Reshaping a minibinder along the edge of a bacterial CBS domain

The surface this binder covers, on a bacterial CBS domain-containing protein, centers on an exposed strand, with a helix to one side and loops rich in charged residues to the other. The 66-residue binder lays its third strand alongside, pairing backbone to backbone. Every structure and binding outcome here is a computational prediction, with no experimental measurement behind it.

Target: MKVQHILNTKGTRVVTIPAHQSVRAALVLFVEHNIGSLVVVDENDRPIGLLSERNLIRAAVANEDLFSQPVDALMTQEMIIGAPDADIKAIAHTMTEKRTRHVLVMEDGQLAGIISIGDVVKAQRDRYQGEVYTLETMLLSQEA

Starting binder, the first running best: MSKPEQIKEALEALGFRVEVEDQGAGERFIAVYVAFPDEPGLAIQFRFSRRVPVEEIVEAVRRRAQ

Modelled complex:
């Protein structure tokens, strides 16, 4: 199963935010789009990092002026980048080994999507449920 | 030799496959993309202030990319 399969199911829409924008602006986007992560872009619209709800929760513990901070002060800059033809098992392994919760998907130098650990788990569960259904159908047909 | 080229050369000498580029207005940052040797289609991005010396960037990537 490839990363492209998750993008086909989830959609390829990625919400971005400029690096200099405030955390408050990021929160508005989370609510408006019903999403938990944003791709942070520089002045050339190049992806440079990820901002997640988890980033904000961690920052809020120590930061009384959280909402006025620019998003590039809080974003994850050490991030996994994957191609659409990357294998989902490799993604899952890398997420576990590097303890990352998101992968930025790039194709030919352009942003193609973002994948969360939840997306990976869902895709693997849906595949296993399909395999169980197939095996059950084969067993039932054997009873005939 | 540019700073990105120095970083790339040093990391390649250590066995990494990397791309290195300046980023941001005024080239204030450097991005280092390290490929995973056994995982096609995967890389990890590191990002540094340009003021960080070449040697520190190389060591940080070496340590964190394993």
């Amino acid at each position: 199963m490839k990363v492209q399969h998750i993008l086909n199911t989830k959609g390829t829409r990625v919400v971005t935010i400029p690096a200099h924008q405030s955390v408050r602006a990021a929160l508005v986007l989370f609510v408006e789009h019903n999403i938990g992560s944003l791709v942070v872009v520089d002045e050339n619209d190049r992806p440079i990092g990820l901002l997640s709800e988890r980033n904000l929760i961690r920052a809020a513990v120590a930061n009384e002026d959280l909402f006025s901070q620019p998003v590039d002060a809080l974003m994850t800059q050490e991030m996994i980048i994957g191609a659409p033809d990357a294998d989902i098992k490799a993604i899952a392994h890398t997420m576990t080994e590097k303890r990352t919760r998101h992968v930025l998907v790039m194709e030919d130098g352009q942003l193609a999507g973002i994948i969360s650990i939840g997306d990976v788990v869902k895709a693997q569960r849906d595949r296993y449920q399909g395999e169980v259904y197939t095996l059950e159908t084969m067993l039932l047909s054997q009873e005939a | 030799m540019s700073k990105p080229e120095q970083i790339k050369e040093a990391l390649e000498a250590l066995g990494f496959r990397v791309e290195v580029e300046d980023q941001g207005a005024g080239e204030r940052f450097i991005a280092v993309y390290v490929a995973f040797p056994d995982e096609p289609g995967l890389a990890i991005q590191f990002r540094f202030s340009r003021r960080v010396p070449v040697e520190e960037i190389v060591e940080a990537v070496r340590r964190r990319a394993q």

Substitutions always refer to the binder.

The first mutant is E39→D/G41→A/F46→Y, and its predicted affinity is essentially unaltered. Loop residue D39 still rests on target A90, and strand residue Y46 on target E78. A41 keeps its backbone hydrogen bond to target A83 and adds contact with A86. The starting design stays.

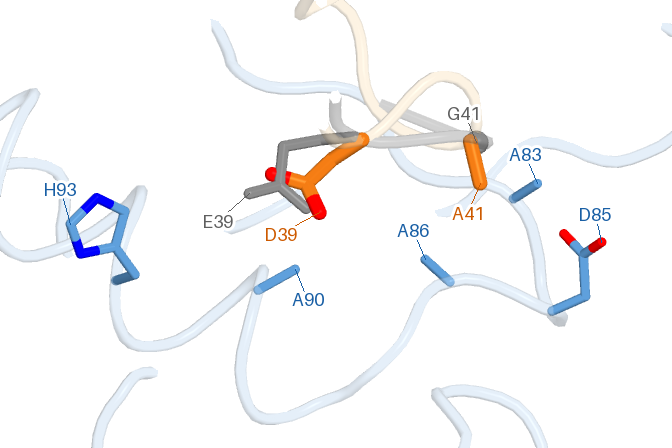
G41→A and E39→D near target A83, A86 and A90, with old side chains gray, new ones orange and target residues blue. Throughout, dashed lines are the polar contacts of just the one model drawn; the text goes by what most predictions agree on, which may be fewer bonds.

With Y33→L/L42→M/A43→P, the running best remains by far the better predicted binder. The mutant has no reliable docked position. Originally, Y33 meets target I81, L42 meets A90 and I91, and A43 pairs with the I81 backbone. Proline lacks the amide hydrogen used in strand pairing, making it a plausible culprit.

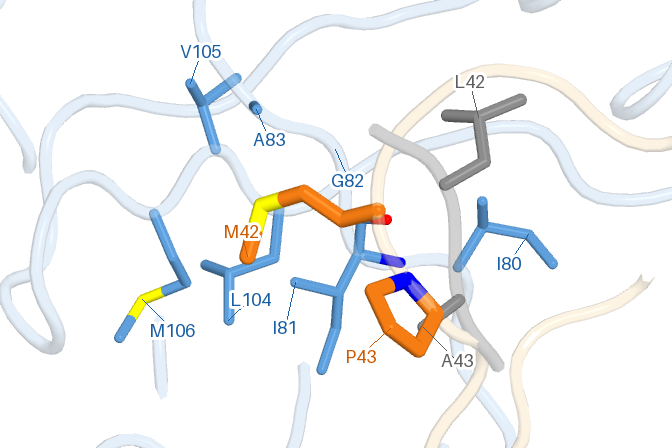
L42→M and A43→P laid onto the earlier design's pose, beside target I80, I81, G82 and A83.

I'd call D22→N/F36→N/P40→L neutral for predicted binding. Loop residue F36 lies against target I80, T94 and K98, whereas N36 only grazes T94. Positions 22 and 40 lose marginal contacts. A new salt bridge from binder R28 to target D72 may help compensate, but nothing is carried forward.

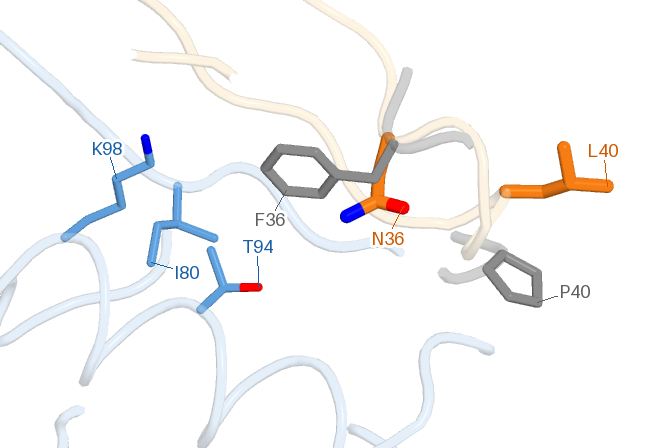
F36→N and P40→L, with target I80, T94 and K98.

For F36→Y/L42→F/R47→E, predicted affinity is badly compromised, and no trustworthy pose emerges. Phenylalanine may crowd leucine's place against target A90 and I91. Glutamate reverses the charge of R47, which contacts target I48 and Q77 from the third strand. The damage can't be assigned to one substitution.

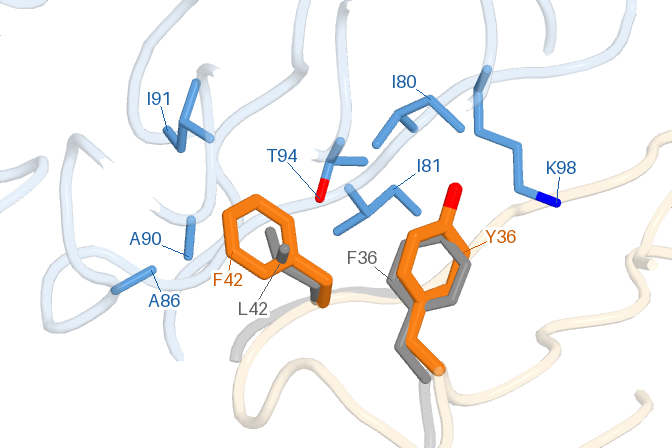
L42→F and F36→Y among target I80, A90, I91, T94 and K98.

With Q23→I/Q45→M/F46→Y, the running best is predicted to be outperformed. On the first strand, I23 keeps contact with target R46 and adds I48. M45 trades glutamine's hydrogen bonds to the target I48 and Q77 backbones for packing against I48 and I81, while keeping its hold on M79. Y46 stays on target E78. Covering a hydrophobic patch with nonpolar side chains probably explains the gain, and all three substitutions carry forward.

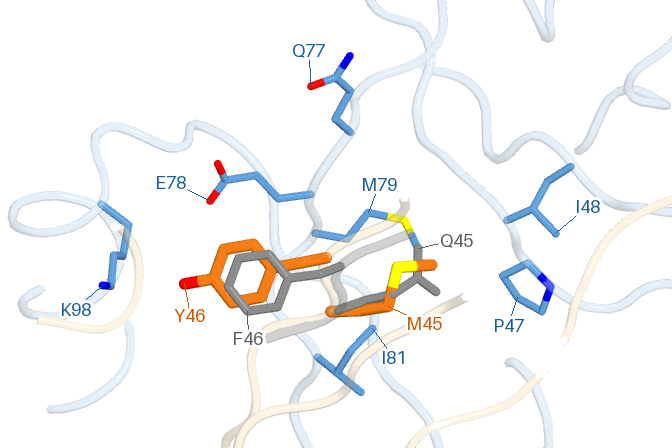
Q45→M and F46→Y, with target I48, E78, M79, I81 and K98.

I'd call I23→E/A43→I/R64→H a heavy loser in predicted binding. E23 forms a salt bridge with target R46 but gives up I48. I43 adds contact with target I81, and helix residue H64 keeps the backbone bond to K98. Binder D22 and G24 lose their bonds to target R46 and D42, suggesting that the new charge pair doesn't repay a loosened first strand.

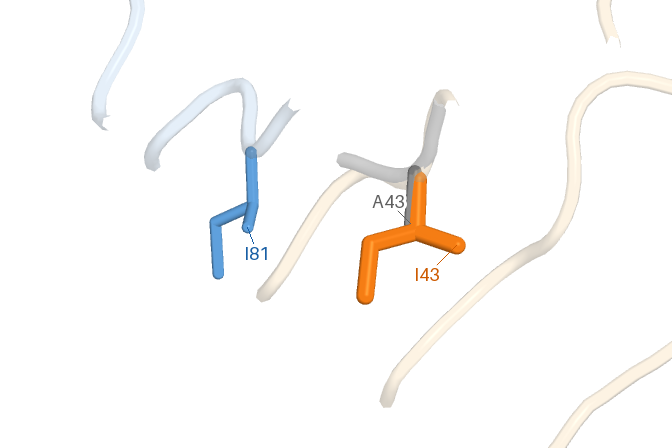
A43→I beside target I81.

Predicted affinity for A25→D/L42→N/M45→I falls steeply. Loop residue D25 bonds to the target E43 backbone but brings like charges together. N42 bonds to the target A83 backbone and abandons leucine's contacts with A86, A90 and I91. I45 keeps its strand pairing and touches target I81, but no longer packs against I48 or M79. Lost hydrophobic cover is a likely cost.

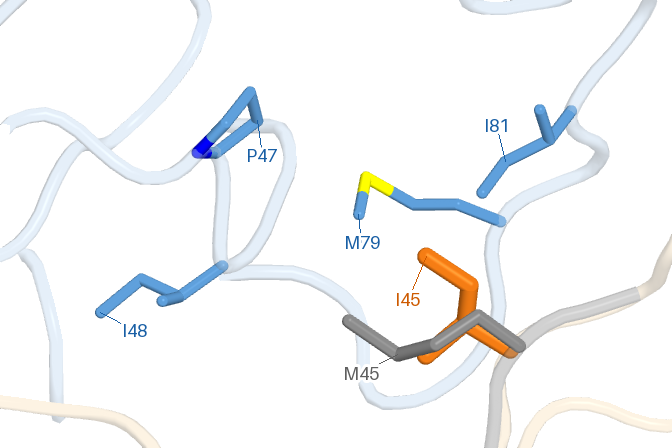
M45→I, with target I48, M79 and I81.

Against R28→F/E39→A/R47→H, the running best is the better predicted binder. F28 can't keep the loop's salt bridge to target D72, and A39 hardly reaches A90. H47 retains most of arginine's contacts but drops the hydrogen bond to the target I48 backbone. Either lost polar link could matter.

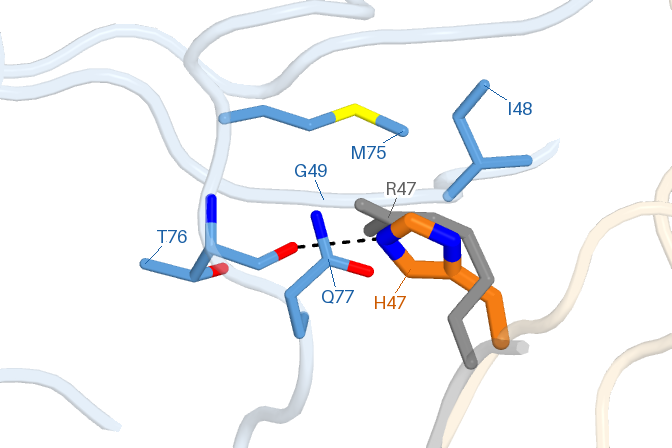
R47→H near target I48, M75, T76 and Q77.

I'd call A25→I/F36→Q/P40→T neutral in the predictions. I25 reaches target A19 and H20, while Q36 lets go of T94 and K98, and T40 stays peripheral. A gain in one loop may offset a loss in another. The running best stands.

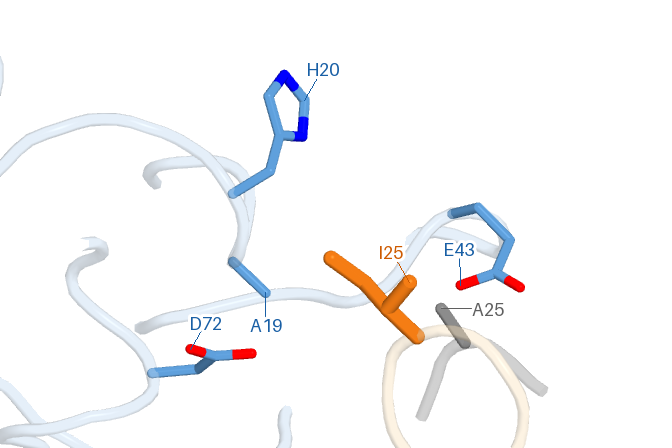
A25→I, with target A19, H20 and E43.

For P40→L/M45→A/R47→A, predicted affinity is severely compromised. L40, like proline, only brushes target A86. Both alanines keep their backbone pairing, but A45 loses target I48, and A47 loses M75 and the hydrogen bonds to the I48 and T76 backbones. Strand pairing apparently needs support from longer side chains.

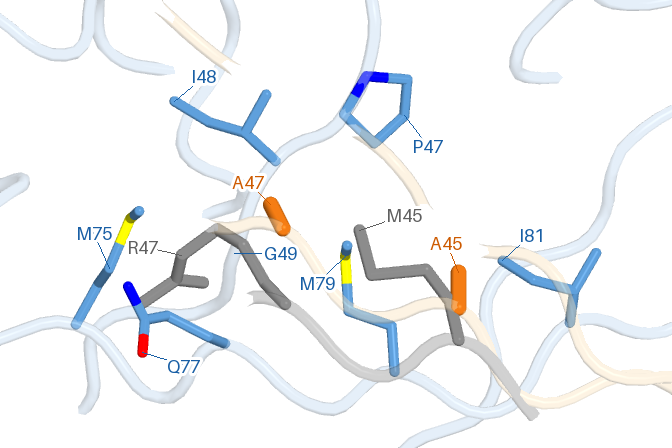
M45→A and R47→A, with target I48, M75, Q77, M79 and I81.

Faced with I23→E/L42→K/R47→G, the running best stays far ahead in predicted binding. The mutant can't be placed with confidence, so its contacts are unknown. It puts charges where I23 meets target I48 and where L42 meets the target helix, and it removes the R47 side chain. Each could be costly.

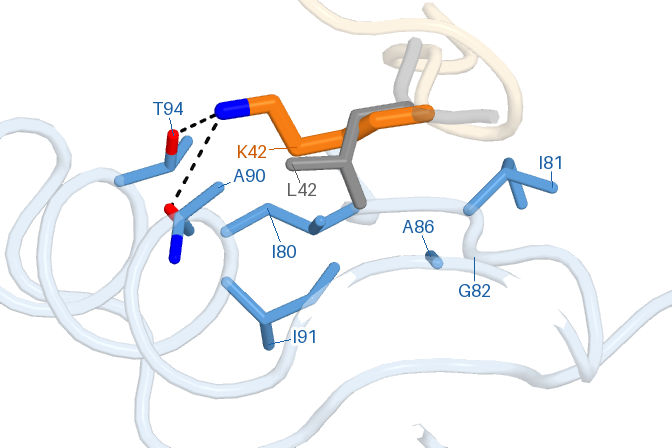
L42→K, with target A86, A90, I91 and T94.

I'd call E21→T/R47→S/A65→D a predicted loser. T21 gives up the first strand's salt bridge to target R46. S47 still bonds to the target I48 and Q77 backbones but loses M75 and T76, probably for lack of reach. Near the binder's end, D65 loses a faint contact with target K98.

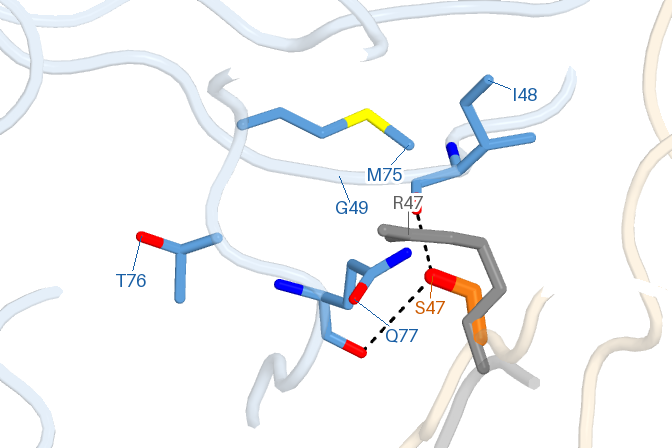
R47→S near target I48, M75, T76 and Q77.

Predicted affinity for F29→Y/E39→V/A65→K is about the same. On the second strand, Y29 lies against target M75 as phenylalanine does, and V39 preserves the contact with A90. K65 brings a positive charge near target K98 without an evident net penalty. None is kept.

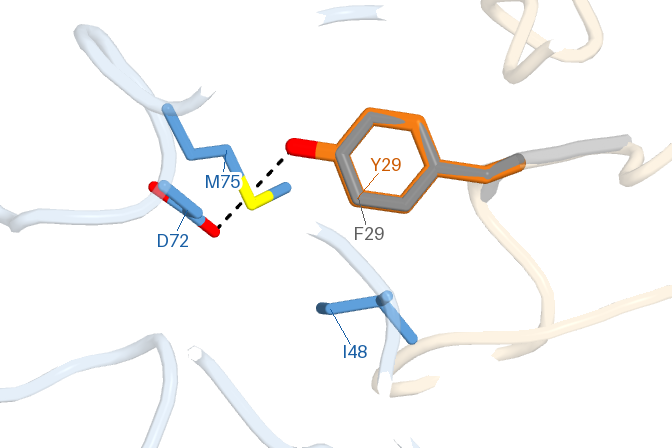
F29→Y, with target I48, D72 and M75.

With A25→E/F36→N/A43→M, the running best is surpassed in predicted binding. Where alanine skims the target loop, E25 nestles against A19, H20, D42 and E43 and hydrogen-bonds to H20, despite the nearby negative charge of E43. M43 adds side-chain contact with target I81 to its backbone pairing. N36 largely withdraws from the target helix, while binder Y46 gains a hydrogen bond to K98. The wider loop contact may drive the gain, though no substitution is isolated. All three carry forward.

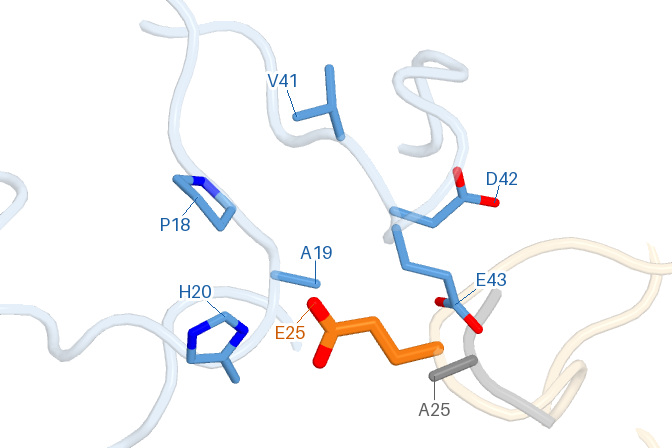
A25→E among target A19, H20, D42 and E43.

I'd call F29→Y/G41→A/L42→I a predicted draw. Y29 adds a hydrogen bond to target D72, and A41 touches D85 and A86. I42 loses target T94 but holds A90 and I91, suggesting that a nonpolar side chain of leucine's size suffices. The running best is retained.

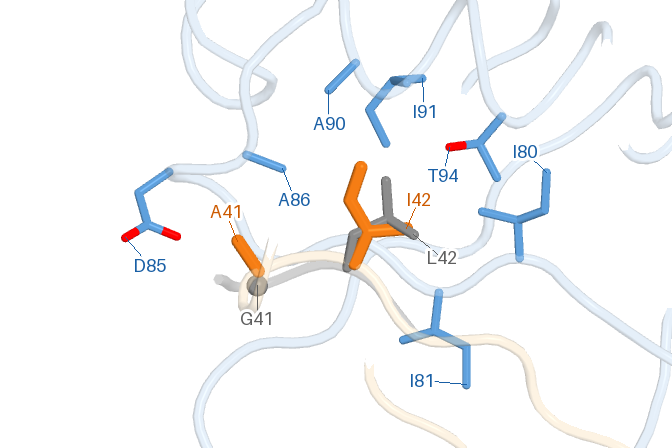
L42→I and G41→A, with target D85, A86, A90, I91 and T94.

For I23→Q/M43→K/M45→Q, predicted affinity is compromised. Q23 keeps target I48 but loses R46. K43 still touches target I81, now bringing a charge near that nonpolar residue. Q45 swaps packing against target I48 for a bond to its backbone. Much of the contact survives, so the added polarity may be the problem.

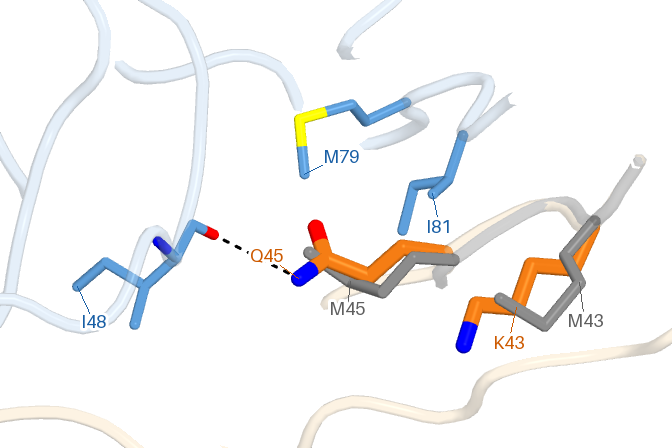
M45→Q and M43→K, with target I48, M79 and I81.

With D22→A/Y33→R/L42→I, the running best is matched in predicted binding and stays in place. A22 keeps the bond to target R46, which uses the binder's backbone. R33 contacts target I81 as tyrosine does, presumably through its hydrocarbon stem, and I42 again holds A90 and I91.

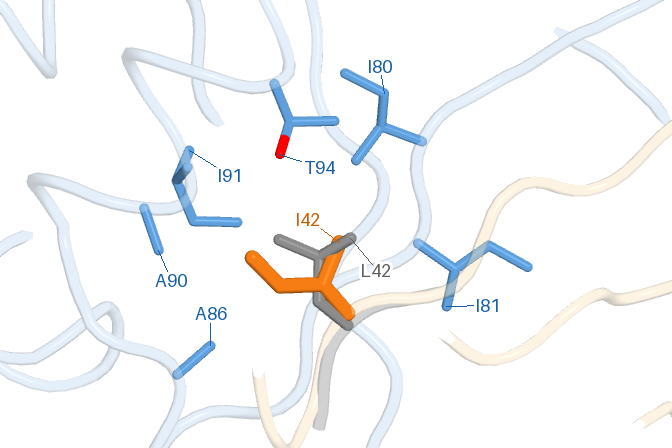
L42→I, with target A90, I91 and T94.

The best design overall carries Q23→I/A25→E/F36→N/A43→M/Q45→M/F46→Y. Its interface is modelled with confidence, and it is predicted to bind better than the start.

Final binder: MSKPEQIKEALEALGFRVEVEDIGEGERFIAVYVANPDEPGLMIMYRFSRRVPVEEIVEAVRRRAQ

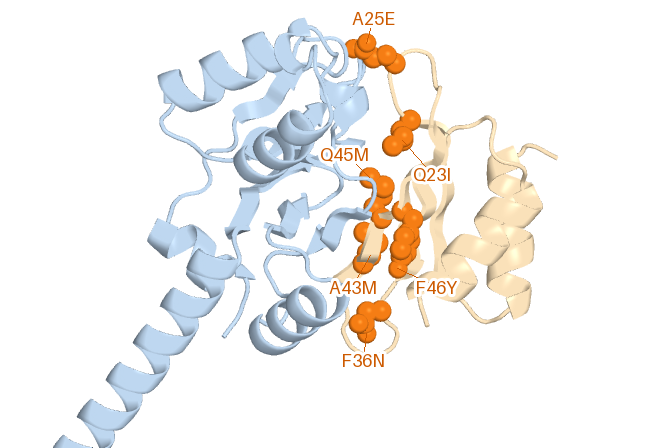
The final complex, with the target pale blue, the binder pale orange and side chains that differ from the start as orange spheres.

For this target, the predictions favor a strand that pairs binder positions 41, 43, 45 and 47 with target A83, I81, M79 and Q77. Around it, they favor isoleucine at 23 and methionine at 43 and 45 to cover target I48, M79 and I81, with leucine or isoleucine at 42 against A90 and I91. Arginine suits 47, where every replacement belongs to a mutant with weaker predicted binding. At the edges, the favored design has glutamate at 25 reaching target H20, tyrosine at 46 reaching K98, and salt bridges from E21 and R28 to target R46 and D72. Positions 36 and 39 appear more forgiving.

The predictions argue against proline in the pairing strand, polar or bulkier residues at 42, polar residues at 23 and 45, and shorter side chains at 45 and 47. Because substitutions always come in groups, each of these preferences is an inference.